Engineer: The target is dynein light chain from Hexamita inflata: MTQADVKELYERIPKHIGVAGFIIFTDEGVKIESSFQDEETFKYRKEILQFALTSRAAIQDIDPNNELHYLRVRSDRREYICIPRDKYFIIVITLPDKIQELKKMGVEKKDK

The starting nanobody, numbered sequentially, is: QVQLVETGGGLVQPGGSLRLSCTASGFTFSGEIMTWYRQAPGKQRELVAVIPPDPSKTNYTDSVRGRFTISRDNTKNMVYLQMNSLKPEDTAVYYCNVDTSDSWGQGTQVTVSS

The predicted pose of the binder on its target:
């Protein structure tokens, strides 16, 4: 994944309704980009990235010819969407109750 | 570090009017969907009005439609709620917010009472 690919994601992800932020890590846990301060980013590395790496490995252990497309973890207030892309993980944090409410109101965030 | 400060609440008689203001910081205001919510005592917080970057797409919950008007000033990072024909049922703490945050300010109390 190039720096141009990272910049495209940085501009595209916030166009969706109810995105609280996103983070891009390498498989080794190196931060490439984060919408959050360092303390919160470190917490997501410690907790969420490790879970995503384990999940990808589990899918490949079950079937070596298969690949994890994404992992979605829904909690009461937030949803964490982990998307493996080559040697990177993209973690998107969303607010599902707000997404649901705002979609019912028929609103759009960015240009059509 | 989204920060939202609500002002303009007060005590008003039924049929009266109030204008609420919200000062926003910590995000790119002009591109975001801004909202007003309210929470009456003993009830869950409810969405009242929404204003996206395209103001022709504003919307309201049915109970306030025609009486409340949401607006924004992108040069001042301000959101407003003009409340007309106020009813006792409108009594609540009013909060503004942005679609990207699950943090809330202190809100502003609106009391509609004879």

Analyst: All structures and binding effects here come from computational prediction, not laboratory measurement.

Engineer: Does changing Pro53 to Asn in CDR2 and Asp99 to Tyr in CDR3 improve binding?

Analyst: No, the prediction is a large regression, with no reliable pose. Pro53 only grazes the target's Glu108, but Asp99 hydrogen-bonds to the backbone of target Gly18 and forms a salt bridge with Lys109. A bulky, neutral ring probably suits that spot poorly, though either edit could be responsible.

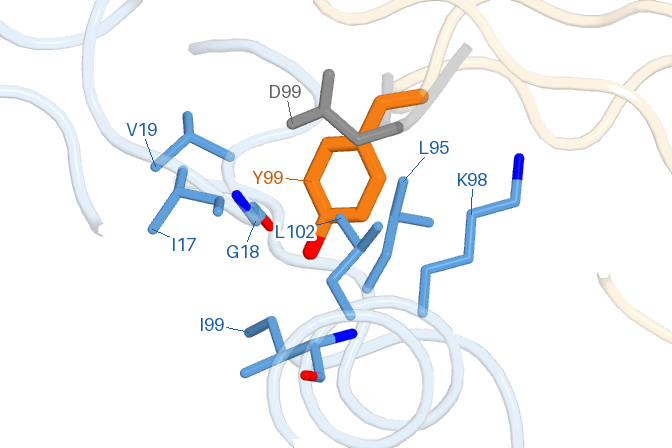
Asp99 to Tyr near target Gly18, Val19 and Lys98, with the old side chain gray, the new one orange and target residues blue. Each close-up shows one of several predicted models, with close polar atoms joined by dashes; the text goes by what most predictions agree on, which may be fewer bonds.

Engineer: Would ordering Asn97 to Pro, in CDR3, give me a better binder?

Analyst: No, a far worse one is predicted, without a credible pose. Asn97 only brushes the target's Lys98, so lost contact explains little. Proline may distort the backbone leading into the binding loop.

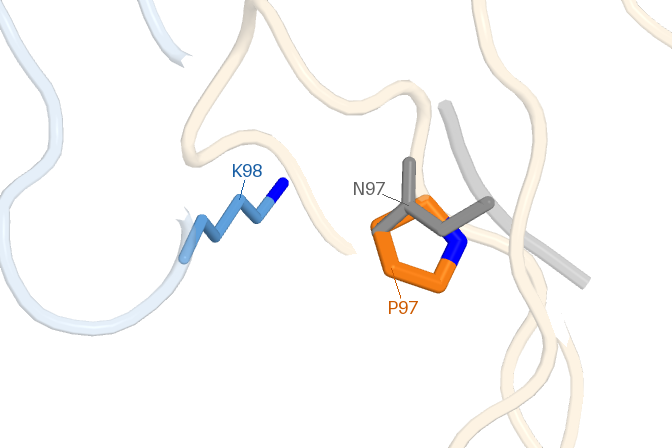
Asn97 to Pro beside target Lys98.

Engineer: Do Asp99 to Gly and Asp102 to Glu enhance affinity?

Analyst: No, predicted affinity is greatly diminished, and the pose is uncertain. Glycine removes the side chain that engages the target's Gly18 and Lys109. Asp102, also in CDR3, pairs with target Arg77 and Arg78 and rests on Leu95; glutamate keeps the charge but may place it too far out. The two effects cannot be separated.

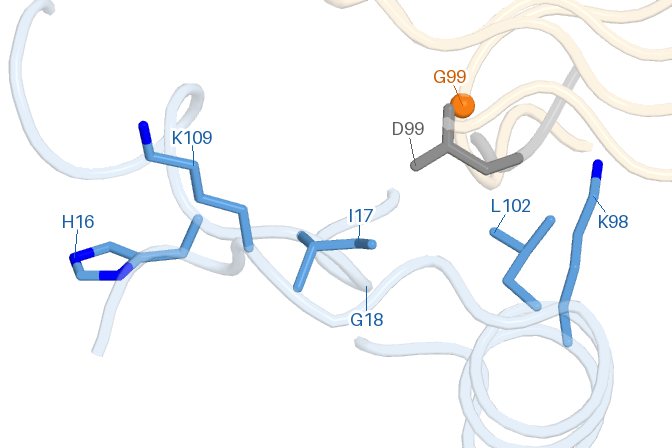
Asp99 to Gly near target Gly18 and Lys109.

Engineer: Does Thr35 to Glu, in CDR1, improve binding?

Analyst: Yes, a predicted improvement, and this variant becomes the incumbent. Threonine hardly reaches the target's Leu102. Glutamate lies against both Leu102 and Lys98 on a target helix and forms a salt bridge with that lysine. Extra reach, charge or both could account for the gain.

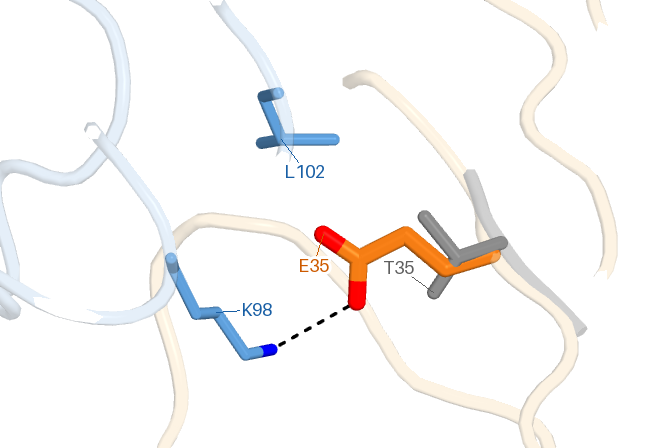
Thr35 to Glu beside target Lys98 and Leu102.

Engineer: Would Ile33 to Glu with Ser101 to Tyr give me a better binder?

Analyst: No, a much worse one is expected, with no dependable pose. Ile33, in CDR1, nestles against the target's Ile17, Leu102 and Lys109, a largely greasy patch where burying a charge is probably costly. Ser101, in CDR3, hydrogen-bonds through its backbone to target Lys98, and a large ring might disturb that. Either could do the damage.

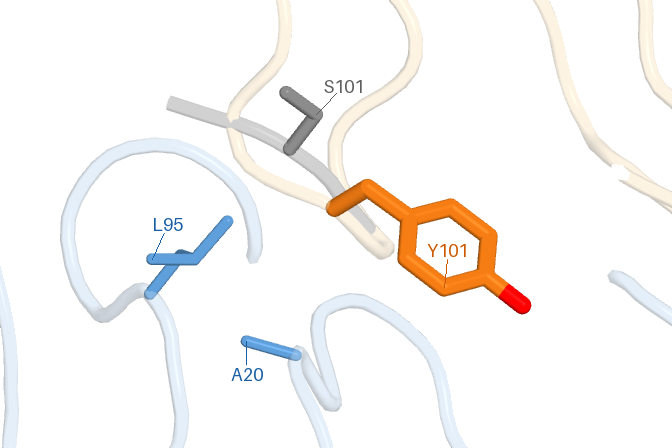
Ser101 to Tyr near target Ala20 and Leu95, with the variant laid onto the earlier design's pose.

Engineer: Does Ile33 to Arg show enhanced affinity over the incumbent?

Analyst: No, computed affinity is diminished. Arginine only skims the target residues that isoleucine sits snugly against. The binder's Glu35 loses its packing, and its Glu32 switches from target Lys109 to Lys110. Binder Leu47 gains contacts, but the patch appears to prefer a compact hydrophobic side chain.

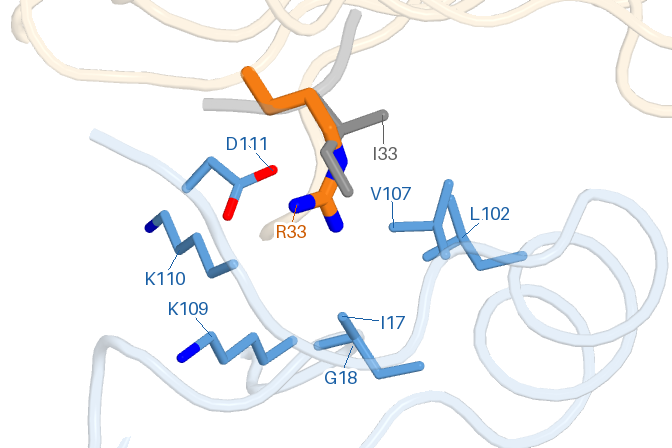
Ile33 to Arg near target Ile17, Leu102 and Lys109.

Engineer: Is Val50 to Thr with Asp99 to Asn an improvement?

Analyst: No, a predicted regression. Val50, in CDR2, touches the target's Leu102, Met105 and Val107, while the more polar threonine keeps only Val107. Asn99 retains the hydrogen bond to target Gly18 but cannot form the Lys109 salt bridge. The binder's Ile33, Pro52 and Asn59 also lose contacts. Both edits plausibly contribute.

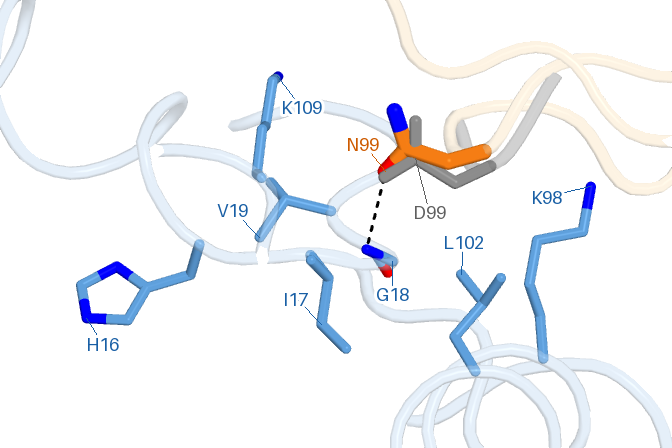
Asp99 to Asn near target Gly18 and Lys109.

Engineer: Would ordering Glu32 to Val and Glu35 to Gln, both in CDR1, give me a better binder?

Analyst: Yes, a better one is predicted, and it becomes the incumbent. The salt bridges to the target's Lys109 and Lys98 disappear, and Val32 makes only glancing contact. Gln35 still rests on target Leu102, while the binder's framework Tyr37 gains a hydrogen bond and packing with target Glu101. Perhaps reach matters more than charge at position 35, and a neutral amide sits more comfortably near Glu101. Neither edit can claim the credit alone.

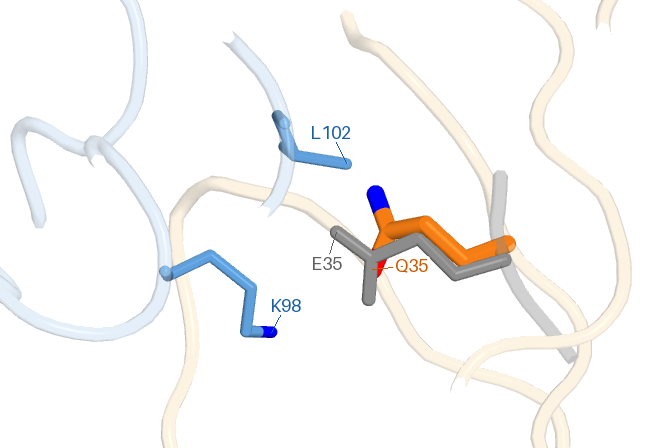
Glu35 to Gln beside target Lys98 and Leu102.

Engineer: Does Gly31 to Arg, in CDR1, enhance affinity?

Analyst: No, predicted affinity is comparable, so the incumbent stays. Glycine lies at the fringe, by the target's Pro14 and Lys109. Arginine adds packing on Pro14 and a salt bridge to target Glu11, but exposure to water may make these worth little.

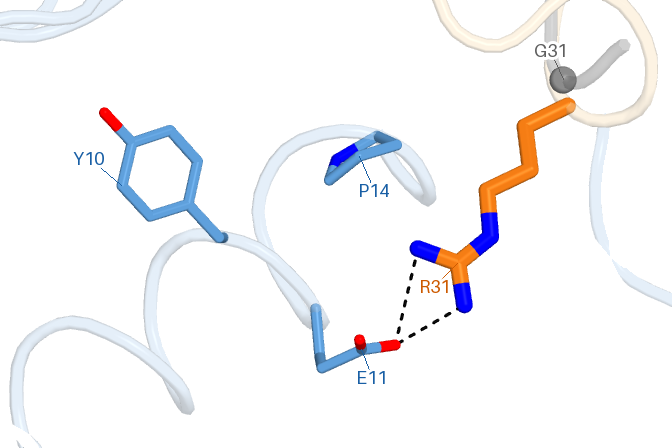
Gly31 to Arg near target Tyr10, Glu11 and Pro14.

Engineer: Does Asn97 to Gln improve binding?

Analyst: No, modelled binding is neither better nor worse. Both amides just graze the target's Lys98. That fits the idea that proline's problem here is backbone geometry.

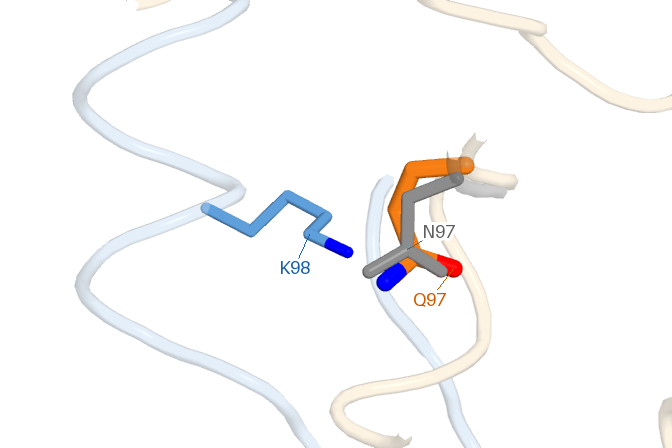
Asn97 to Gln beside target Lys98.

Engineer: Would Val98 to Pro with Asp102 to Asn give me a better binder?

Analyst: No, a worse one is predicted. Pro98, in CDR3, preserves the backbone hydrogen bond to the target's Lys98. Asn102 stays on target Leu95 and hydrogen-bonds to the backbone of Arg77, but forfeits the salt bridges to Arg77 and Arg78. Despite new contacts from the binder's Asn97 and Asp99, its Tyr37 loses packing. The missing charge is a likely cause, though proline may share the blame.

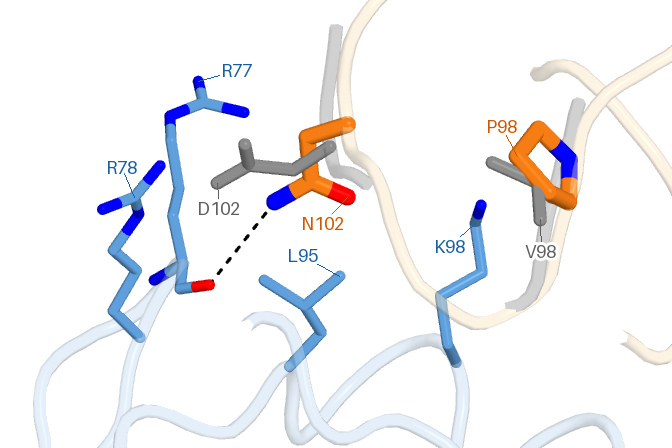
Asp102 to Asn and Val98 to Pro near target Arg77, Arg78, Leu95 and Lys98.

Engineer: Does Ser101 to Tyr on its own enhance affinity?

Analyst: No, predicted affinity is greatly diminished. Position 101 trades its backbone hydrogen bond with the target's Lys98 for one with Val19. The binder's Asp99 now bonds to target Gly18 through its backbone instead of its side chain, and binder Ile33 and Val50 both leave target Leu102. The ring seems to force a shift that spoils the hydrophobic packing.

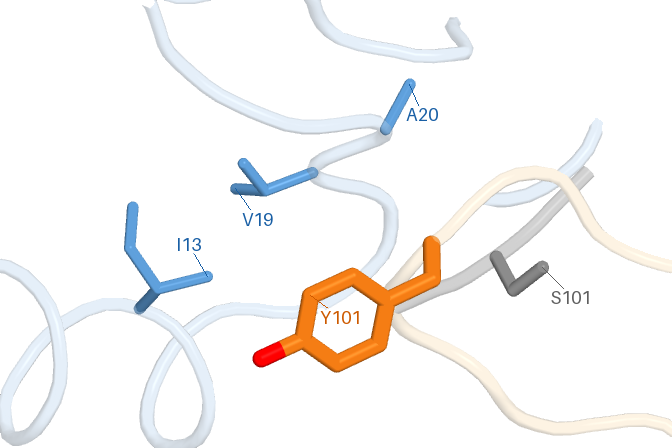
Ser101 to Tyr near target Ile13, Val19 and Ala20, with the old binder laid onto the new pose.

Engineer: Is Asp54 to Asn, in CDR2, an improvement?

Analyst: No, computed binding is about the same. Neither side chain makes lasting contact with the target. The binder's Pro53 settles against target Lys109, with no evident benefit.

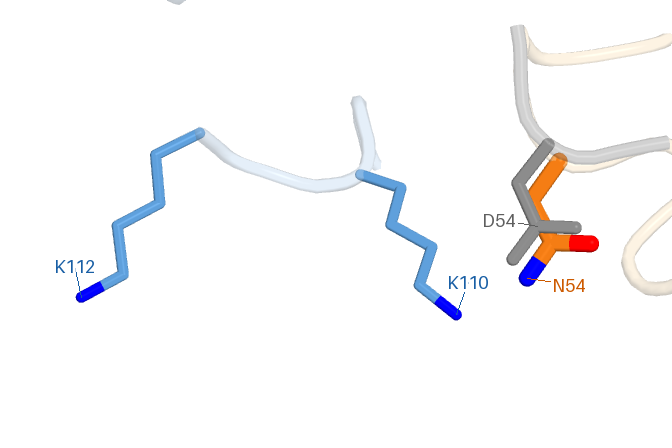
Asp54 to Asn, shown with target Lys110 and Lys112.

Engineer: Would ordering Lys57 to Val with Asp99 to Trp give me a better binder?

Analyst: No, a far worse one is expected, with no trustworthy pose. Lys57, in CDR2, scarcely meets the target's Val107. Tryptophan is the stronger suspect, since it replaces the carboxylate serving target Gly18 and Lys109. Every variant replacing Asp99 fares worse, although each carries a second edit.

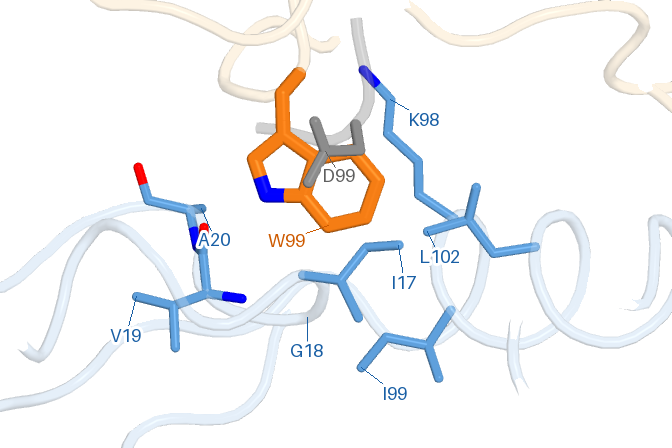
Asp99 to Trp near target Ile17, Gly18, Val19 and Lys98.

Engineer: Does Gly31 to Ser show enhanced affinity over the incumbent?

Analyst: No, the prediction is comparable affinity. Serine, like glycine, only brushes the target's Pro14 and Lys109. Together with the arginine result, this suggests a tolerant position at the edge.

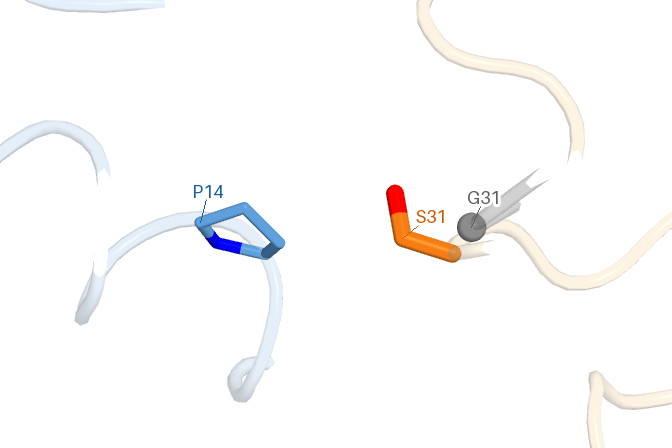
Gly31 to Ser beside target Pro14.

Engineer: Does Thr100 to Asn, in CDR3, improve binding?

Analyst: No, a predicted regression. Threonine fits against the target's Val19, whereas asparagine lies only loosely near Val19, Ala20 and Leu95. Threonine's branched shape and methyl group probably suit this nonpolar surface better.

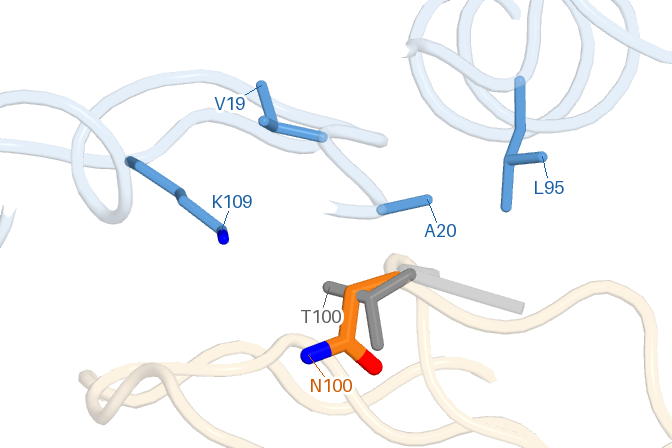
Thr100 to Asn near target Val19, Ala20 and Leu95.

Engineer: Which design is best overall?

Analyst: The incumbent, which differs from the start by Glu32 to Val and Thr35 to Gln. It is predicted to bind better than the starting nanobody, with moderate confidence in the interface.

Its sequence is: QVQLVETGGGLVQPGGSLRLSCTASGFTFSGVIMQWYRQAPGKQRELVAVIPPDPSKTNYTDSVRGRFTISRDNTKNMVYLQMNSLKPEDTAVYYCNVDTSDSWGQGTQVTVSS

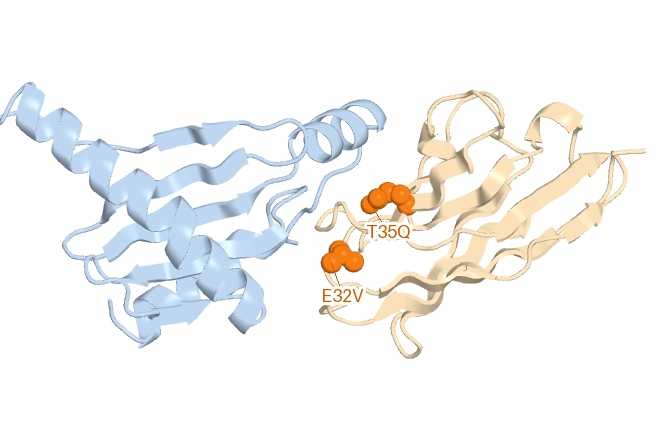
The whole final complex, with the target pale blue, the binder pale orange and side chains that differ from the start as orange spheres.

Engineer: What does this target want from a binder?

Analyst: The predictions favor compact hydrophobic side chains at binder positions 33 and 50, which with Leu47 and Pro52 cover the target's Ile17, Leu102, Met105 and Val107. They favor a side chain at 35 long enough to reach target Leu102, with glutamine alongside Val32 doing best. The binder's Tyr37 and Asn59 add hydrogen bonds to the target's Glu101 and Met105 backbone.

In CDR3, they favor keeping Asp99 for the target's Gly18 and Lys109, and Asp102 for its Arg77 and Arg78, though that evidence comes from paired edits. Threonine at 100 suits target Val19, and a small residue at 101 appears to preserve the loop's backbone bonding to target Lys98.

They argue against charge at binder position 33, proline at 97 and bulky rings at 99 or 101. Peripheral positions 31 and 54 tolerate the edits tried but offer no predicted gain, even when a new salt bridge forms.